# Designing an antibody Fv against a Bacillaceae receiver domain

The target is a cyclic-phosphate processing receiver domain-containing protein from Bacillaceae, and the sequence used may be just one domain of it. The site combines helix, strand and loop, with hydrophobic side chains lying among charged and polar ones.

Target sequence: MEKISVFLDDIREAPDGYVLAETMDECLNLLKNFEIEHLSLDHDLLNNTRNGTMLVEIMVSEKLFANRITIHSANSVRLRECTIP

Starting Fv: VH: EVQLQESGPSLVKPSQTLSLTCSVTGDSVTNNYWSWIRKFPGNKLEYMGYISNGGDTEYHPSLKSRISITRDTSKNQYYLQLNSVTTEDTATYYCASRRSGVWGAGTTVTVSS VL: DIVLTQSPATLSVTPGDSVSLSCRASQSIGKNLHWYQQKSHESPRLLIKYARYRASGIPSRFSGSGSGTDFTLSINSVETEDFGMYFCQQTLQQLGTFGGGTKLEIK

Backbone model:
Amino acid sequence: MEKISVFLDDIREAPDGYVLAETMDECLNLLKNFEIEHLSLDHDLLNNTRNGTMLVEIMVSEKLFANRITIHSANSVRLRECTIP
Amino acid sequence: EVQLQESGPSLVKPSQTLSLTCSVTGDSVTNNYWSWIRKFPGNKLEYMGYISNGGDTEYHPSLKSRISITRDTSKNQYYLQLNSVTTEDTATYYCASRRSGVWGAGTTVTVSS
Amino acid sequence: DIVLTQSPATLSVTPGDSVSLSCRASQSIGKNLHWYQQKSHESPRLLIKYARYRASGIPSRFSGSGSGTDFTLSINSVETEDFGMYFCQQTLQQLGTFGGGTKLEIK
């Protein structure tokens, strides 16, 4: 089973092997249509926008998960890995 | 790993209601987007509608007045009900998991007097 | 509604040939396009998701490309088991529409 990986970021290019989603709506569409191996979420989009809060709420309420979810930052290489059962 | 199987009548008379069942194994009916798609004679495919993992539905506009998609979480099944059928509803009906891209084998329904 | 136009309607080839199948969208759909194969008396089989990613178990002779409005499914060195119908589907909309199909048949 081959799953895609998604990089949600409105500024940066996606890493090799990742599908770029530039908006929350694009990210949700990918989650609704594909099984996702890795979802990497831009820290600034999640924490600095009302739409970032809505994305997480929708993911939880609709059970739209990836095998692995991490948070990336423009100013840091640190990744916060989160596994949702 | 996800498997879907359609079941229901192969012949339905005009003006009756077509009722089909999709049995799901390898996944929970609450964990995916579950679709009904049909293929007409001549190989045209039509996305009839879906039921989301949260139970919300959306239907093709041409079918909205006579279609219903429901589920039974205890049986791990979901259903198609199509009212007031005509011969133009003759098709092979498929259930499918949208996120997994897996389809059932299909069941052919003929609408005929 | 987003209309997908597949061409050609029929493609006759000899095993070993390489072919390309076209799907054109009436408006930009980004990369929100799947390719399916359907052989006689079988269910549709997902080949390519999100324009270019092969589904599980699909041989490397199948590849997808394109974005926006123009998409291509390529089959390098067609094998006898590849004959059948090929459909594209857009997933930009929740009720994704399908193309009319391309029949790949033996010459």

Residues are numbered sequentially along each chain, without an antibody numbering scheme. All structures are modeled, and every verdict on binding is a prediction drawn from them, not a measurement.

At the start, VH reaches the target's L31–E35 stretch and E62, while VL covers target I4, V19, N29, L30 and F34. Each step mutates the baseline, the best design so far.

## Step 1: VH R98H and VL Y50M

VH R98, in CDR-H3, grazes target K32 and N33. VL Y50, in CDR-L2, rests against target V19, L30 and F34.

The variant is a far poorer predicted binder and has no reliable pose. Flexible methionine may cover that hydrophobic patch less well than a ring, although the arginine's loss could also matter.

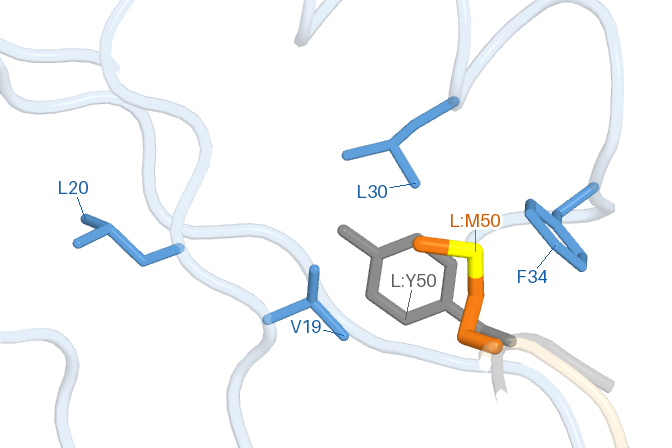
VL Y50M overlaid on the baseline pose near target V19, L30 and F34, with the old side chain gray, the new one orange and target residues blue. Throughout, dashed lines are the polar contacts of just the one model drawn; some don't hold up in repeat predictions, and the text doesn't count them.

## Step 2: VH N31D, N53Y and S100H

VH N31, in CDR-H1, brushes target K63. VH N53, in CDR-H2, lies against target E62 and hydrogen-bonds to its backbone, while VH S100, in CDR-H3, bonds to target E35.

This combination is a far poorer predicted binder, with no dependable placement. Rings may be too bulky where small polar residues meet the glutamates.

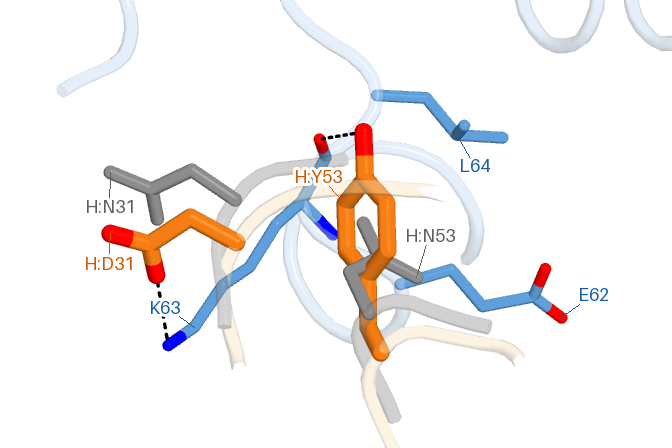
VH N53Y and N31D beside target E62, K63 and L64.

## Step 3: VH N53S and S100P, VL Y53I and Q94W

VH N53 and S100 hold target E62 and E35, respectively. VL Y53, in CDR-L2, lies on target I4 and V19, and VL Q94, in CDR-L3, skims target N29 and K32.

Again the result is a much poorer predicted binder whose pose is uncertain. Proline removes the serine hydroxyl and constrains the loop, making it one plausible cause among several.

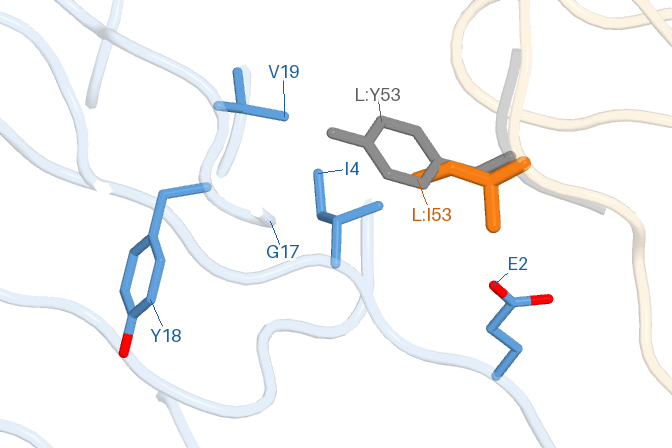
VL Y53I overlaid on the baseline pose near target I4, G17 and V19.

## Step 4: VH R98E, VL Y50K and Y53F

VH R98 lightly meets target K32 and N33, while the VL tyrosines together cover target I4, V19, L30 and F34.

The mutant is a poorer predicted binder and cannot be placed with confidence. Lysine may bring an unwelcome charge to the hydrophobic patch, but the simultaneous charge reversal in VH clouds that reading.

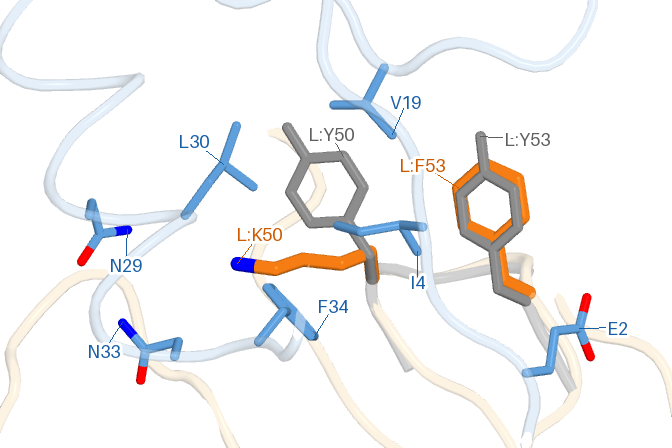
VL Y50K and Y53F overlaid on the baseline pose near target I4, V19, L30 and F34.

## Step 5: VH N53S and G101H, VL Y50H

VH N53 bonds to the backbone of target E62, and VH G101, in CDR-H3, has no lasting contact. VL Y50 covers target V19, L30 and F34.

Together these give a better predicted binder, and all three mutations enter the baseline. VH S53 keeps its predecessor's contacts and adds a bond from its own backbone to target E62. VH H101 bonds to the backbone of target N33 and leans on F34, while VL H50 retains only target V19.

Elsewhere, VH R99 gains packing on target E35 and L64, VL K49 bonds to the backbone of target K3, and VL Y53 leaves target I4. The added bonds probably outweigh the lost packing. VH N53S also appeared in step 3, so a group's outcome cannot be assigned to each member.

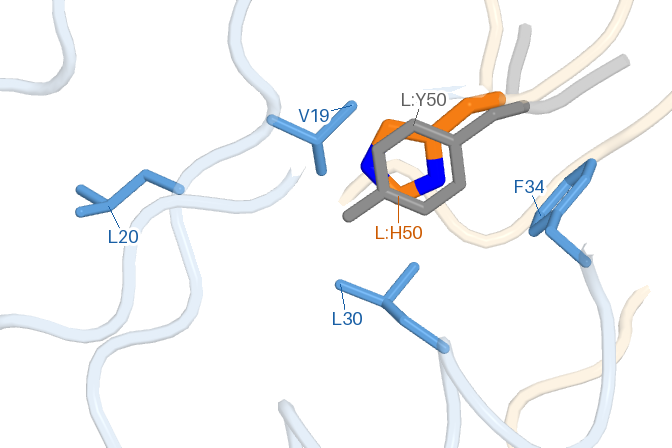
VL Y50H beside target V19, L20, L30 and F34.

## Step 6: VH N31F, R99L and S100I

VH R99, in CDR-H3, hydrogen-bonds to the backbone of target L31, F34 and F65, and pairs its own backbone with that of E35. VH S100 also bonds to target E35, and VH N31 grazes target K63.

A far poorer predicted binder results, lacking a credible pose. Arginine's guanidinium group can donate hydrogen bonds to several backbone carbonyls at once, which leucine cannot, so an anchor has probably gone.

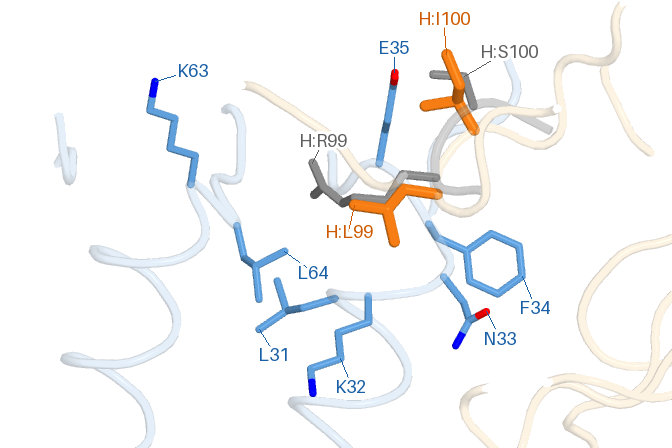
VH R99L and S100I overlaid on the baseline pose near target L31, F34 and E35.

## Step 7: VH S53D and R98K, VL A55L and S56T

VH S53 bonds to target E62, and VH R98 now bonds to the backbone of target K32. In CDR-L2, VL A55 touches target E2 and VL S56 bonds to it through its backbone.

The variant is a much poorer predicted binder, with its placement unresolved. Aspartate may repel target E62, and lysine may keep arginine's charge without reproducing its bonding geometry.

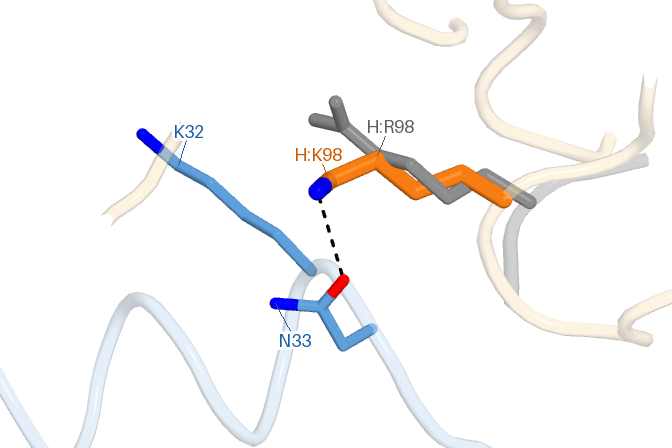
VH R98K beside target K32 and N33.

## Step 8: VH R99I and H101A, VL N32F

VH R99 grips the target backbone around F34, and VH H101 engages target N33 and F34. VL N32, in CDR-L1, only brushes target N29.

This too is a far poorer predicted binder without a trustworthy pose. Neither new VH side chain can hydrogen-bond, which likely loosens the hold of CDR-H3.

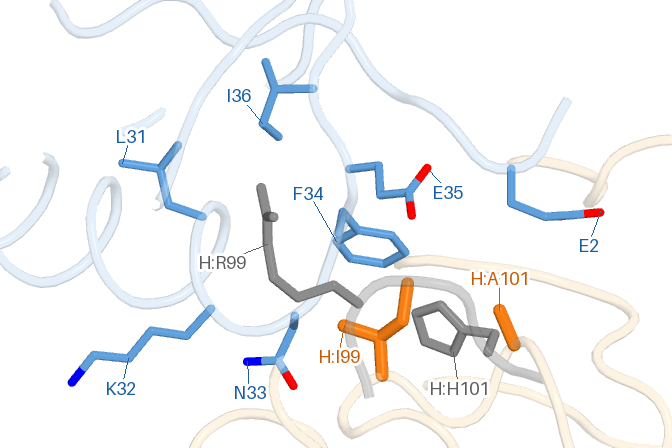
VH R99I and H101A overlaid on the baseline pose near target L31, N33, F34 and E35.

## Step 9: VL G30K and R52S

Neither VL G30, in CDR-L1, nor VL R52, in CDR-L2, makes a steady target contact.

The pair yields a better predicted binder and is carried forward. VL K30 forms salt bridges with target E22 and E26, and VL Q94 gains a bond to target N29. VL S52 remains out of contact, so lysine's reach into an acidic patch is the likelier explanation, though it is not tested alone.

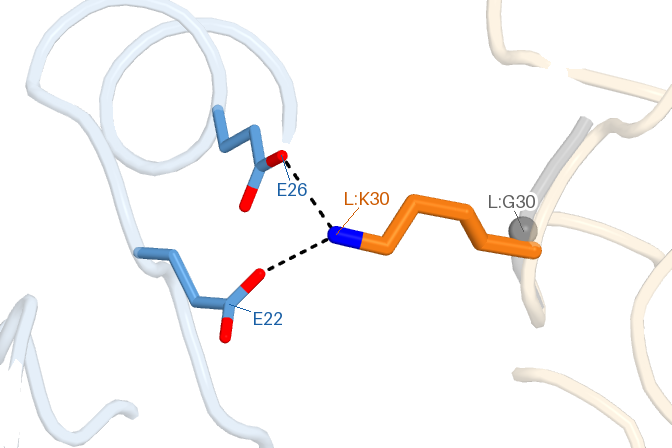
VL G30K beside target E22 and E26.

## Step 10: VH S52N, G54A and R98S, VL T91G

In CDR-H2, VH S52 and the backbone of G54 bond to target E62. VH R98 and VL T91, in CDR-L3, both press on target N33, while bonding to target K32 and N29, respectively.

The design is a far poorer predicted binder, and no pose is convincing. Shortening both residues around target N33 may leave it poorly enclosed.

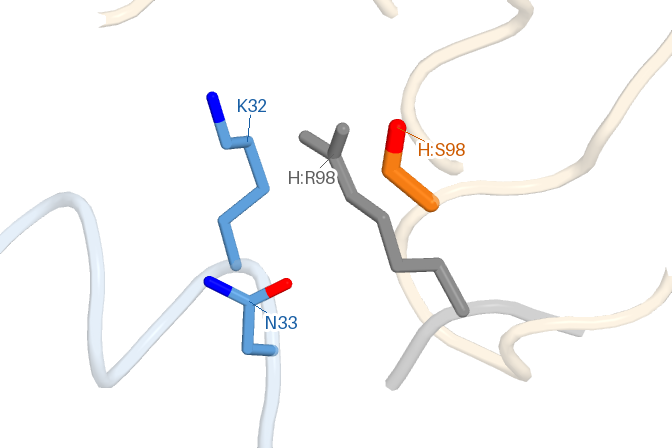
VH R98S beside target K32 and N33.

## Step 11: VH G54S and D56S, VL L92V and G96H

The backbone of VH G54 bonds to target E62, but VH D56 puts a like charge nearby. In CDR-L3, VL L92 grazes target N29 and VL G96 has no stable contact.

Here the variant is a better predicted binder, and all four mutations join the baseline. VH S54 adds a side-chain bond to target E62, and VH S56 removes the neighboring charge. VL H96 bonds to target N33, while VL V92 still only grazes target N29.

VH R98 also gains a bond to target N33, and VL H50 settles onto target I4 and F34. VH Y33 loses its bond to target E62, and VL Y53 leaves target V19. Reduced repulsion and added hydrogen bonds plausibly share the credit.

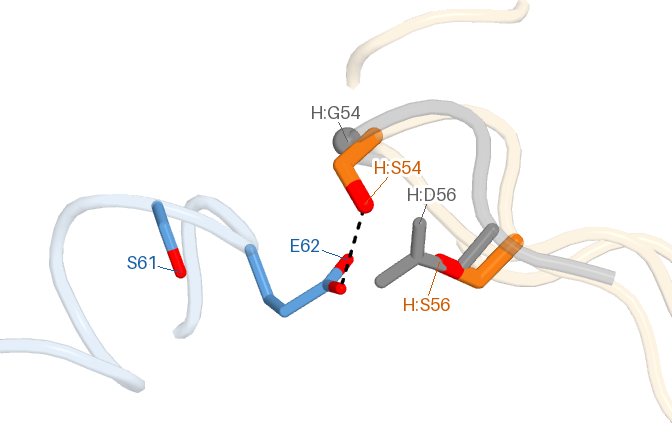
VH G54S and D56S beside target S61 and E62.

## Step 12: VH Y33R and S100L, VL Y53T

VH Y33, in CDR-H1, lies against target K32 and E62, and VH S100 bonds to target E35. VL Y53 now bonds to the backbone of target G17 and Y18.

These mutations make a far poorer predicted binder with no secure pose. Arginine may repel target K32, and leucine cannot replace the serine's hydrogen bond.

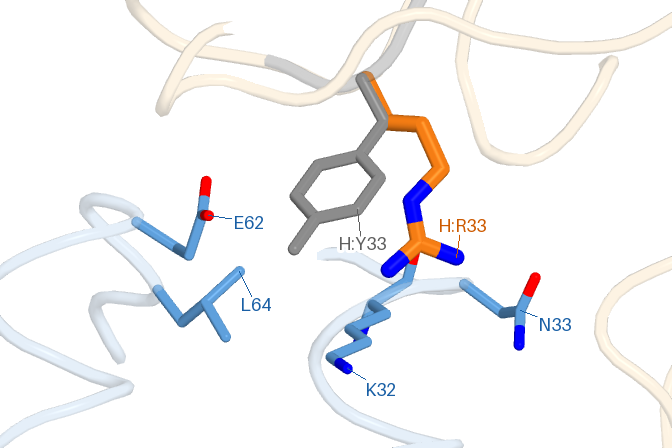
VH Y33R overlaid on the baseline pose near target K32 and E62.

## Step 13: VL A55S and H96W

VL A55 just reaches target E2, and VL H96 bonds to target N33.

The variant is a comparable predicted binder, and the baseline stands. VL W96 preserves the bond, probably because tryptophan also offers a ring NH. VL S55 gains a bond to target E2 as VL S56 loses one, an apparently even exchange, and VL Y53 returns to target V19.

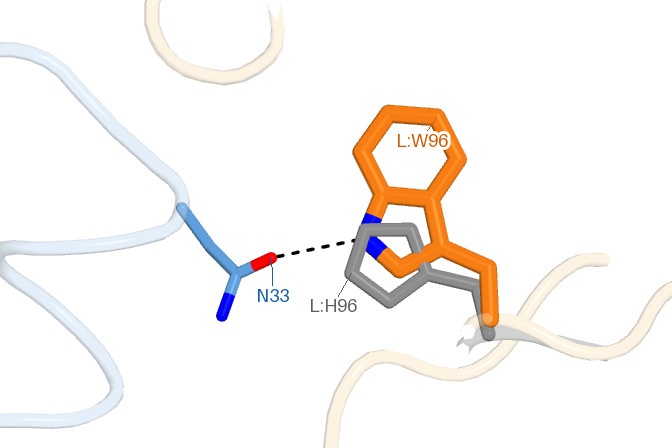
VL H96W beside target N33.

## Step 14: VH Y33D, S52T and R98P, VL Y53A

VH Y33 rests on target K32 and E62, VH S52 bonds to target E62, and VH R98 bonds to target K32 and N33. VL Y53 holds the backbone of target G17 and Y18.

The outcome is a far poorer predicted binder. VH D33 forms a salt bridge with target K32 but sits close to the like-charged E62. VH T52 keeps its bond, whereas VH P98 makes only glancing contact and VL A53 no steady one. VH T30 and S53 also lose bonds to target K63 and E62, respectively. The salt bridge apparently cannot repay these losses.

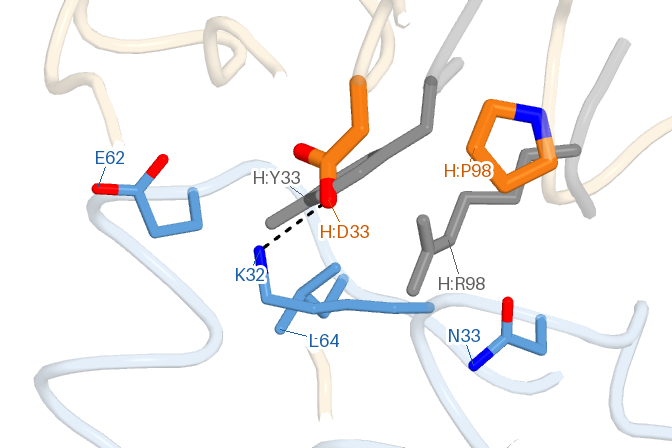
VH Y33D and R98P beside target K32, N33 and E62.

## Step 15: VL Y53M and Q94D

VL Y53 bonds to the backbone of target G17 and Y18, and VL Q94 bonds to target N29.

This is about as good a predicted binder as the baseline, which is retained. VL M53 merely skims target G17 and V19, and VL D94 makes no steady contact. The lost bonds seem dispensable, suggesting that earlier variants at VL position 53 may have suffered mainly from their accompanying mutations.

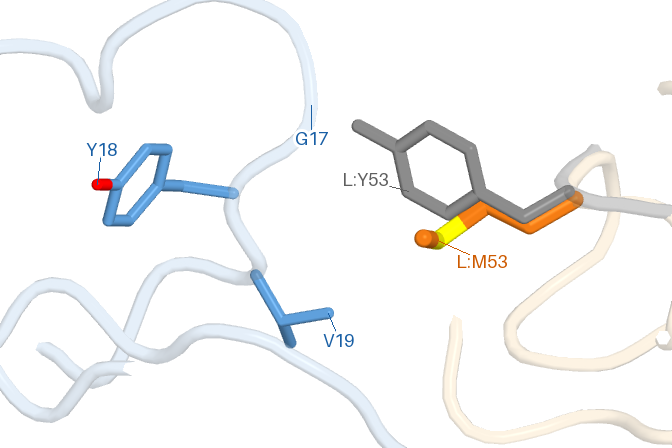
VL Y53M beside target G17, Y18 and V19.

## Step 16: VL H34Y, S56D and T91N

VL H34, in CDR-L1, lies against target F34, and VL S56 bonds to target E2. VL T91 touches target N33 and bonds through its backbone to target N29.

The mutant is a far poorer predicted binder. VL Y34 still meets target F34, and VL N91 adds a backbone bond to target N33. However, VL D56 trades a side-chain bond for like-charge contact with target E2, VL H50 loses target I4 and F34, and VL Y53 stops packing on target G17. Repulsion and crowding by the larger tyrosine may both disturb CDR-L2.

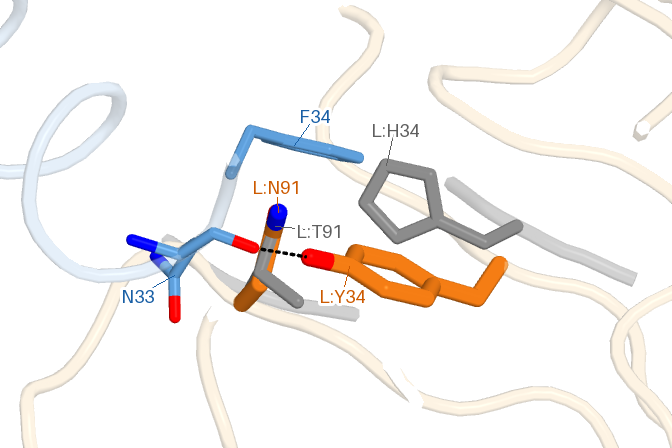
VL T91N and H34Y beside target N33 and F34.

## The resulting design

The best design is the baseline from step 11, carrying VH N53S, G54S, D56S and G101H with VL G30K, Y50H, R52S, L92V and G96H. It is a far better predicted binder than the start, and its interface is modeled with confidence.

Final Fv: VH: EVQLQESGPSLVKPSQTLSLTCSVTGDSVTNNYWSWIRKFPGNKLEYMGYISSSGSTEYHPSLKSRISITRDTSKNQYYLQLNSVTTEDTATYYCASRRSHVWGAGTTVTVSS VL: DIVLTQSPATLSVTPGDSVSLSCRASQSIKKNLHWYQQKSHESPRLLIKHASYRASGIPSRFSGSGSGTDFTLSINSVETEDFGMYFCQQTVQQLHTFGGGTKLEIK

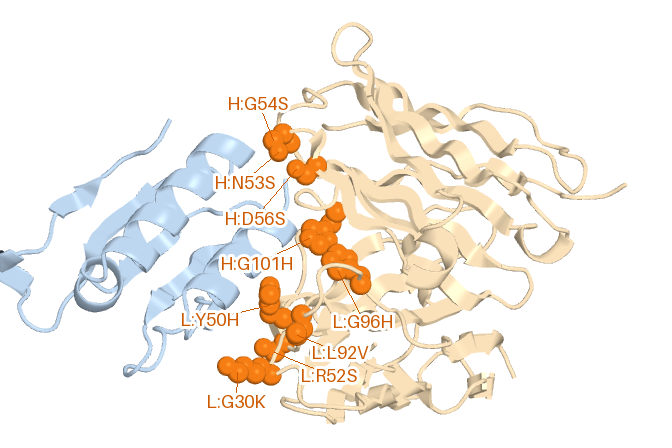
The final complex, with the target pale blue, the binder pale orange and side chains that differ from the start as orange spheres.

## What this target wants

Because mutations always came in groups, single-position preferences remain inferences. At the center, target L31–E35, the predictions favor arginines at VH 98 and 99, serine at VH 100 and histidine at VH 101, all supplying hydrogen bonds. Every variant replacing one of these is a poorer predicted binder. Target N33 also accepts histidine or tryptophan at VL 96, with threonine alongside at VL 91.

Around target E62, the predictions favor small hydroxyl-bearing residues at VH 52–54, a neutral VH 56 and tyrosine at VH 33. Lysine at VL 30 suits target E22 and E26. Histidines at VL 34 and 50, with framework VL K49, cover the hydrophobic patch of target I4, V19 and F34, while VL 53 and 94 allow some variation.

The predictions disfavor acidic side chains near target E62 or E2, and hydrophobic replacements for the hydrogen-bonding residues of CDR-H3.